Engineer: The surface our nanobody covers combines an aromatic patch with basic and polar side chains, spread over the loops and strands of a Pseudomonadota MmcQ/YjbR family DNA-binding protein.

The target is: MITRSEIFDYAEKKFDAKPDYPFEKFPHYAVLRHSDDDRWFGLVMDVAKDKLGLDGEGTVEVIDIKCHPQKVDDLKSKPGFRPAYHMNKEHWLTVVLDGSVSKDELFALLDESYELTK

The starting nanobody is: QVQLVESGGGVVQPGRSLRLSCAASGFTISGNTVGWYRQAPGKQRELVASISAIDGRTNYADSVKGRFTISRDNSKNTMYLQMNSLKPEDTAVYYCATGSLFTQDEEDYDHWGQGTQVTVSS

Predicted complex (target, then binder):
Amino acid sequence: MITRSEIFDYAEKKFDAKPDYPFEKFPHYAVLRHSDDDRWFGLVMDVAKDKLGLDGEGTVEVIDIKCHPQKVDDLKSKPGFRPAYHMNKEHWLTVVLDGSVSKDELFALLDESYELTK
Amino acid sequence: QVQLVESGGGVVQPGRSLRLSCAASGFTISGNTVGWYRQAPGKQRELVASISAIDGRTNYADSVKGRFTISRDNSKNTMYLQMNSLKPEDTAVYYCATGSLFTQDEEDYDHWGQGTQVTVSS
């Protein structure tokens, strides 16, 4: 099961991107930004499971990533994916960090998000 | 159903001012990113001004900095664009738009108004 720390390590190595925490109301929400501007390509959140239509109590870690609309439509109902939480649902996708999505698949999606947000 | 309605457009002389309003219904603008875009004939739609939901930070196109001011009144569920020192190149259809909490790009905005024409000519 991939963790936010592993995502942050990947983003630092691959993109020279470090997480920042700009949200007073959401102090644990982290943003991965391009190093040359303020634009972000990933948003990591802890979200109550019922907000995502998931069974069980408590919260789950998620990452929002930018994605082509066709791919959003293809993935949004599959295990480990949800319509984007707090982002545009046509161009963004929520990945649930519960082990349903492999590390390799998540990093590929993160790479794509980085390229789409340039 | 969410609806955004712009008003306050018109024909004005260069150097004058206009104030655009955008009234929202079907949701509250508090906690959402709001913005004004414009489209001149034959050009792509461009950002004029926005207020980020995350930190309240405003952003302005370079061409309007110091002349235009975006604001909102959450109690009236309305956003505004104060446009001072208007120039002929400000002539365009102006659209208000809203997006979810973390909206950053034009394609991330969820809801758009129908637009209001602003014409600056002598």

Analyst: All structures and outcomes here come from computation, not experiment. Numbering runs sequentially along each chain, without an antibody scheme. The binder's CDR3 loop makes most of the contacts, joined by I54 in CDR2.

Engineer: Would you expect F102S with D108S to help the binder engage the target?

Analyst: No, they should greatly hinder it. Binder F102 lies against target F23, Y29, L43, H86 and M87, while binder D108 hydrogen-bonds to target N88 and W92. The serines remove a ring and a charge, and the mutant has no reliable placement.

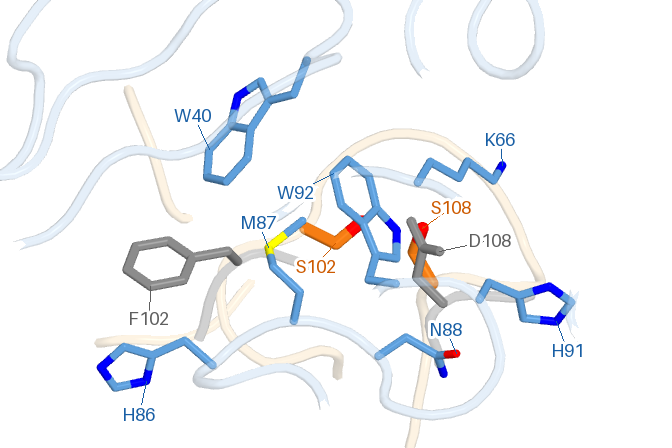
F102S and D108S near target H86, M87, N88 and W92, with old side chains gray, new ones orange and target residues blue. Each close-up shows one of several predicted models, with close polar atoms joined by dashes; the text counts only contacts that most of the models share.

Engineer: Does S100D with T103Y reduce the binder's hold?

Analyst: Yes, the predicted hold is reduced. Binder S100 rests on target H86 and M87, and binder T103 grazes that methionine. Added charge or bulk may fit poorly there, though the new arrangement is uncertain.

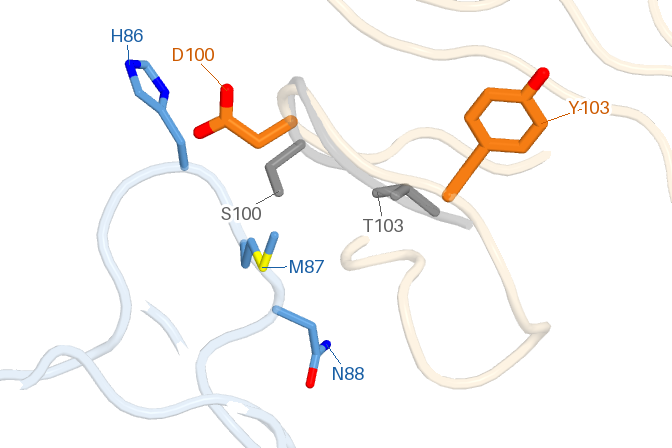
S100D and T103Y beside target H86, M87 and N88.

Engineer: Does D105W with D108S bind more poorly, as my colleague thinks?

Analyst: Yes, far more poorly in the prediction. Binder D105 forms salt bridges with target R39 and K66, which tryptophan cannot make, and serine may fall short of target W92. No convincing pose emerges.

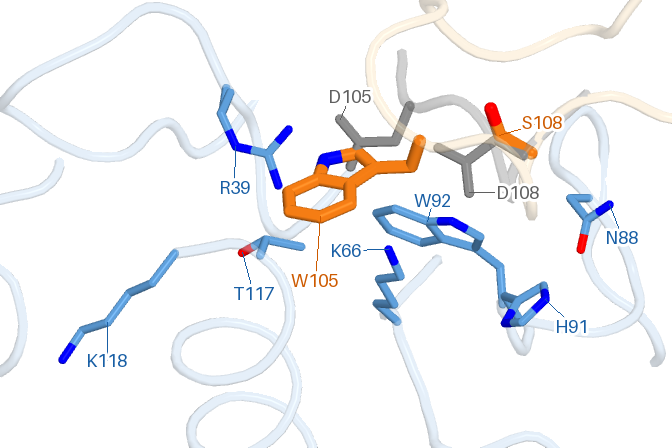
D105W and D108S overlaid on the earlier pose, near target R39, K66 and W92.

Engineer: Should Q104W with Y109D help engagement?

Analyst: No, it should suffer badly. Binder Q104 touches target W40 and hydrogen-bonds to its backbone, while binder Y109 only brushes target N88. A bulky indole may disrupt that bond, but the mutant's contacts are unresolved.

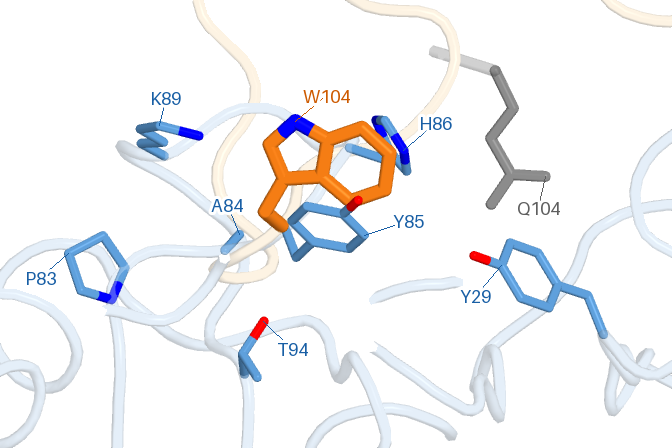
Q104W overlaid on the earlier pose, with target Y29, Y85 and H86.

Engineer: Does G56D with S100A loosen the hold?

Analyst: No, the modelled hold becomes firmer, making this the current lead. Binder A100 keeps target M87 but loses H86, and binder F102 gains target W40. D56, in CDR2, has no lasting contact. Dropping a hydroxyl may suit the nonpolar methionine, though either swap could be responsible.

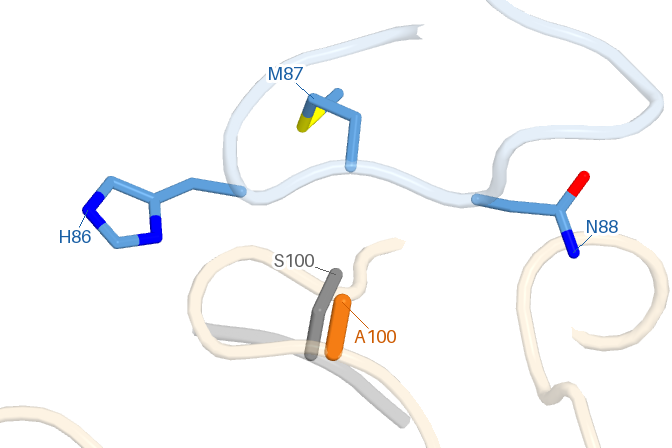
S100A beside target H86, M87 and N88.

Engineer: Is it true that G31F with Q104R binds more poorly than the current lead?

Analyst: No, it is predicted to bind more strongly, and both swaps carry forward. Binder R104 still touches target W40, but leaves R39 and moves its hydrogen bond from the backbone of W40 to that of D38. Its reach may offset the like charge of nearby target R33, although F31, in CDR1, could contribute without steady contact. Target F26 shifts from binder L101 to I54, and binder E107 stops resting on target H91.

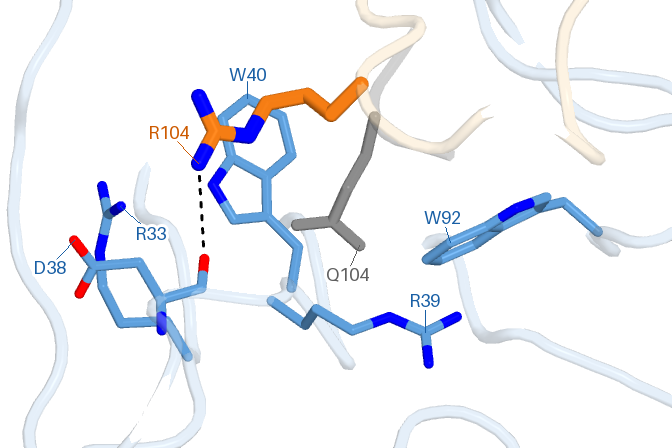
Q104R among target R33, D38, R39 and W40.

Engineer: Would you expect R104G with D105G to help?

Analyst: No, they should hinder engagement severely. Glycines remove the side chains that reach the target's D38 backbone and R39, and may make CDR3 floppier. The mutant finds no dependable pose.

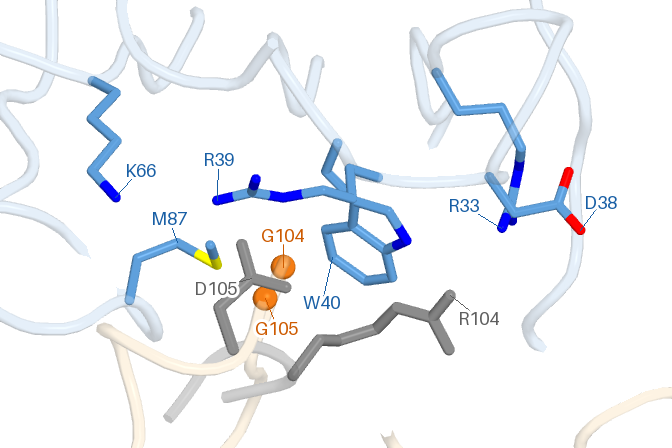
R104G and D105G near target D38, R39, W40 and K66.

Engineer: Does I29F with S52T weaken the hold?

Analyst: No, the computed hold is firmer, and this becomes the current lead. Neither position, in CDR1 and CDR2 respectively, steadily touches the target before or after. Binder E107 and D108 gain hydrogen bonds to target H91, perhaps through altered loop positioning, but direct contacts don't explain the gain.

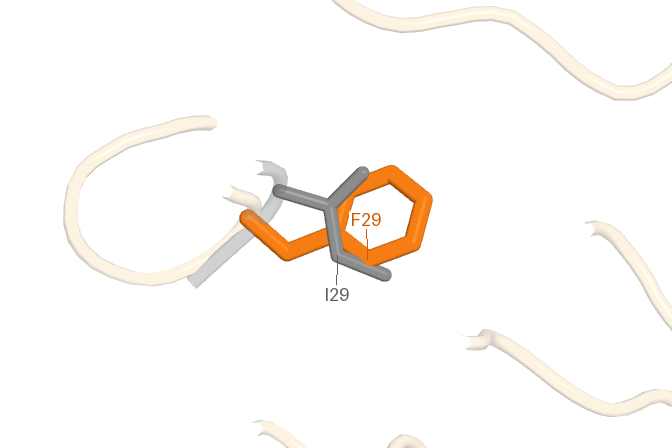
I29F, with no target residue close enough to draw.

Engineer: Is my colleague right that A100L with D105G binds more poorly?

Analyst: Yes, predicted binding is far poorer, with no settled pose. Binder A100 now fits against target H86 and M87, where leucine may crowd. Glycine also gives up the salt bridges to target R39 and K66.

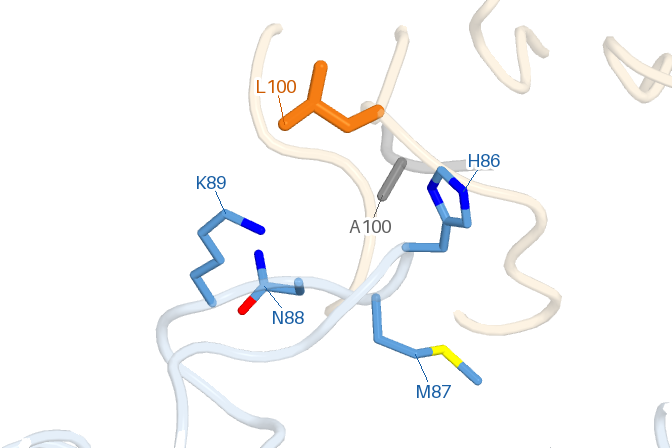
A100L overlaid on the earlier pose, beside target H86 and M87.

Engineer: Would I54P with R104Q aid engagement?

Analyst: No, it should fall sharply. Proline keeps isoleucine's contacts with target F23 and F26, though it constrains the backbone. Glutamine trades the bond to the target's D38 backbone for one to W40, which may be less favorable.

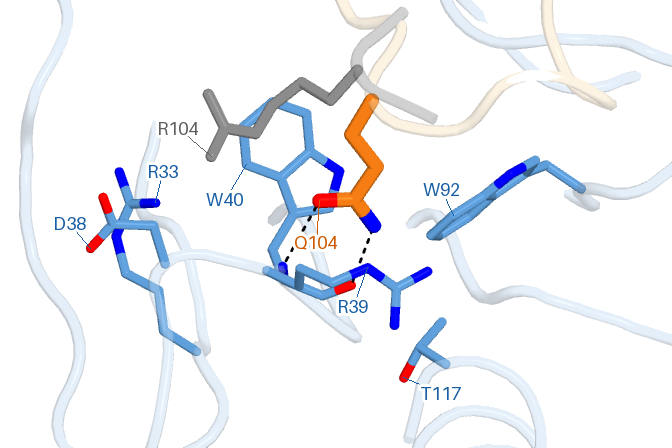
R104Q near target D38, R39 and W40.

Engineer: Does D105Q with D108S reduce the hold?

Analyst: Yes, the predicted loss is large, and the placement unclear. Both binder aspartates now pair with target K66, and D105 also with target R39. The replacements are polar but neutral, suggesting that charge matters here.

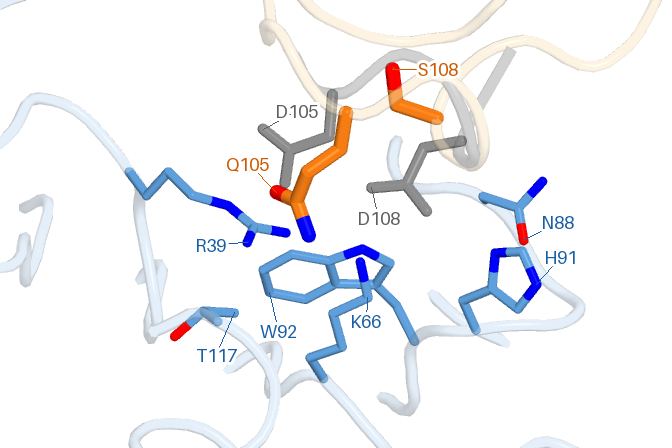
D105Q and D108S overlaid on the earlier pose, near target R39, K66 and H91.

Engineer: Is it true that F102V with D108Q binds less well?

Analyst: Yes, much less well as modelled. Valine probably cannot fill the ring's space among target F23, Y29, W40 and L43, and glutamine offers target K66 no charge. The new contacts cannot be assigned.

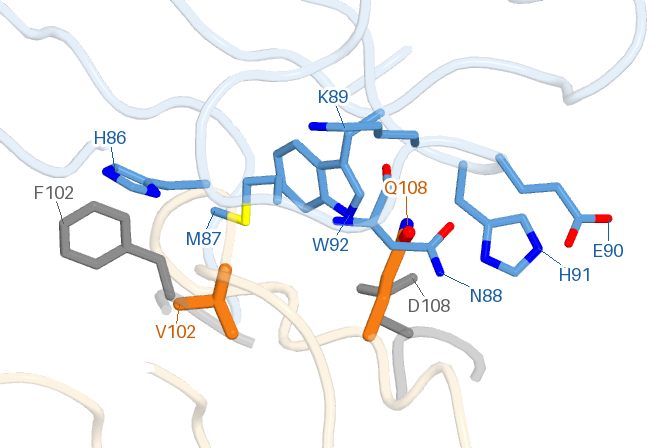
F102V and D108Q overlaid on the earlier pose, with target H86, M87, N88 and W92.

Engineer: Should D56G with R104Q help the binder engage?

Analyst: No, they should hinder it greatly. Binder position 56 has no stable contact either way. Glutamine again bonds to target W40 instead of D38, and binder D108 loses its bond to target H91. The repetition points toward arginine at 104, without isolating it.

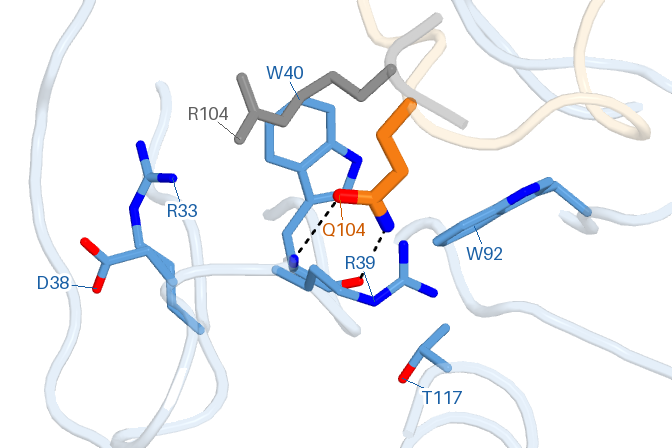
R104Q with target R33, D38 and W40.

Engineer: Does I54V with F102V lessen the hold?

Analyst: Yes, the computed hold drops steeply, leaving no trustworthy pose. Binder I54 covers target F23 and F26, and binder F102 shares F23. Both valines stay hydrophobic, so size and shape probably matter too.

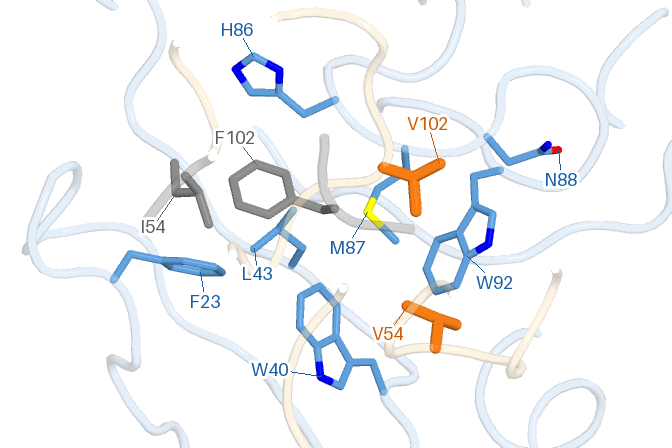
I54V and F102V near target F23, W40 and L43.

Engineer: Does L101Y with F102P bind more poorly, as my colleague suspects?

Analyst: Yes, far weaker binding is predicted. Tyrosine adds bulk where binder L101 meets target H86. Proline removes the aromatic ring and the backbone NH, potentially breaking binder F102's backbone bond with that histidine. The resulting geometry is uncertain.

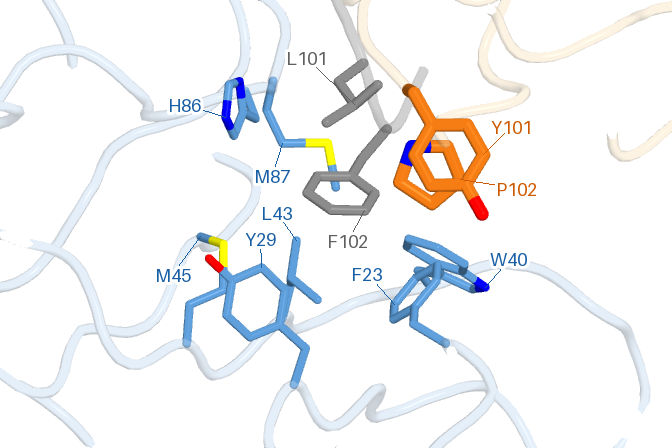
L101Y and F102P overlaid on the earlier pose, near target F23, Y29 and H86.

Engineer: Would you expect I54D with L101S to help?

Analyst: No, engagement should be much worse. Isoleucine's packing against target F23 and F26 gives way to glancing contact with K25, F26 and H86, and serine only skims H86. Binder A100 also loses target H86, and binder R104 and E107 lose their bonds to target D38 and H91. Small polar groups seem ill suited to this aromatic surface.

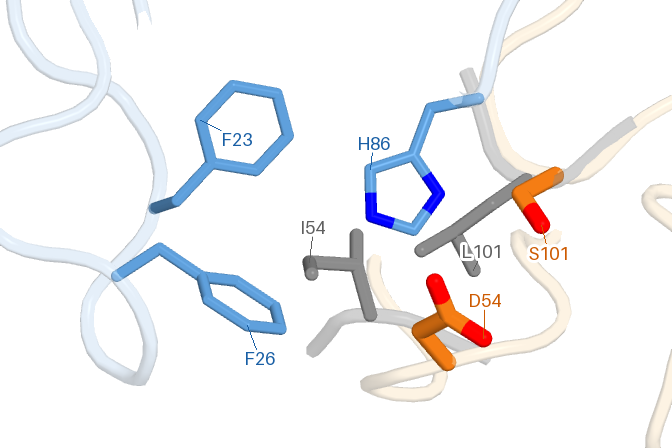
I54D and L101S beside target F23, F26 and H86.

Engineer: Does L101Q with F102Y reduce the hold?

Analyst: Yes, the modelled hold is far weaker, with no clear pose. Tyrosine's hydroxyl may not fit among phenylalanine's largely nonpolar neighbors, or glutamine may replace leucine poorly against target H86.

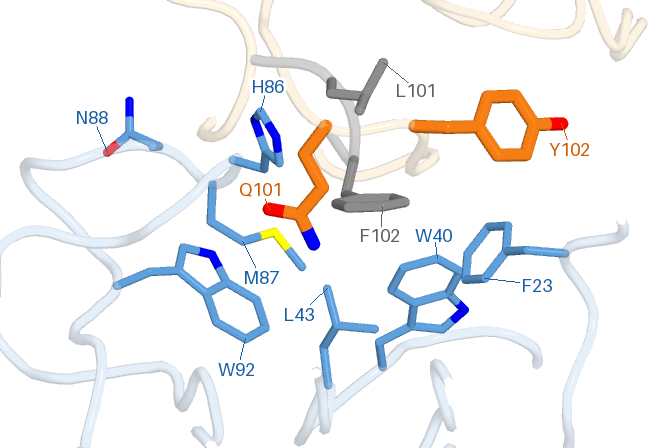
L101Q and F102Y overlaid on the earlier pose, near target F23, L43 and H86.

Engineer: Is it true that I54F with D108T trails the current lead?

Analyst: Yes, by a wide predicted margin. Phenylalanine may be too large beside target F23 and F26, while threonine lacks the carboxylate of a residue linking target K66, N88, H91 and W92. The mutant cannot be placed reliably.

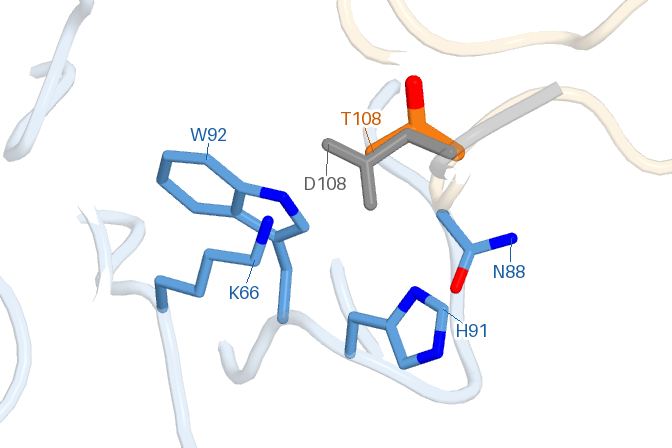
D108T overlaid on the earlier pose, among target K66, N88, H91 and W92.

Engineer: Would F102D with D105E help engagement?

Analyst: No, they should impair it heavily. Aspartate brings charge to the ring's hydrophobic site, while glutamate keeps its charge but may overreach target R39 and K66. Without a firm pose, both explanations are tentative.

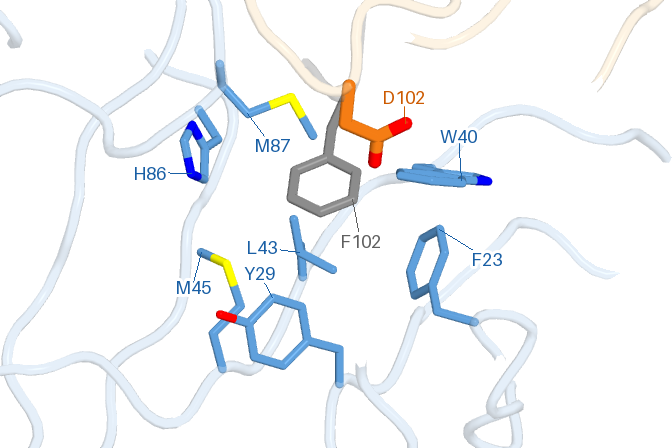
F102D overlaid on the earlier pose, among target F23, Y29, W40 and L43.

Engineer: Which design comes out best overall?

Analyst: The one carrying I29F, G31F, S52T, G56D, S100A and Q104R. It is predicted to bind far better than the start, with moderate confidence in its interface.

Its sequence is: QVQLVESGGGVVQPGRSLRLSCAASGFTFSFNTVGWYRQAPGKQRELVASITAIDDRTNYADSVKGRFTISRDNSKNTMYLQMNSLKPEDTAVYYCATGALFTRDEEDYDHWGQGTQVTVSS

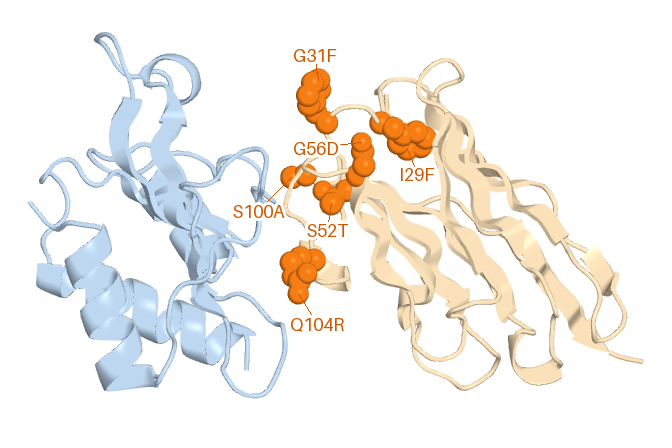
The final complex, with the target pale blue, the binder pale orange and side chains differing from the start as orange spheres.

Engineer: What does this target want from a binder?

Analyst: The swaps come in pairs, so individual preferences are inferred. The predictions favor phenylalanine at binder position 102, nestled among target F23, Y29, W40, L43 and M87, with its backbone bonded to H86. Around it they favor binder I54 and L101 against the aromatic surface, and a small alanine at 100.

On the polar side, they favor binder R104 reaching the target's D38 backbone, acidic D105, E107 and D108 facing the target's R39 and K66 patch, and D110 bonding to target N88. Binder F29, F31, T52 and D56 accompany gains, but any role appears indirect. The predictions argue against shrinking the hydrophobic contacts or making them polar, adding bulk or charge at 100, and neutralizing 105 or 108.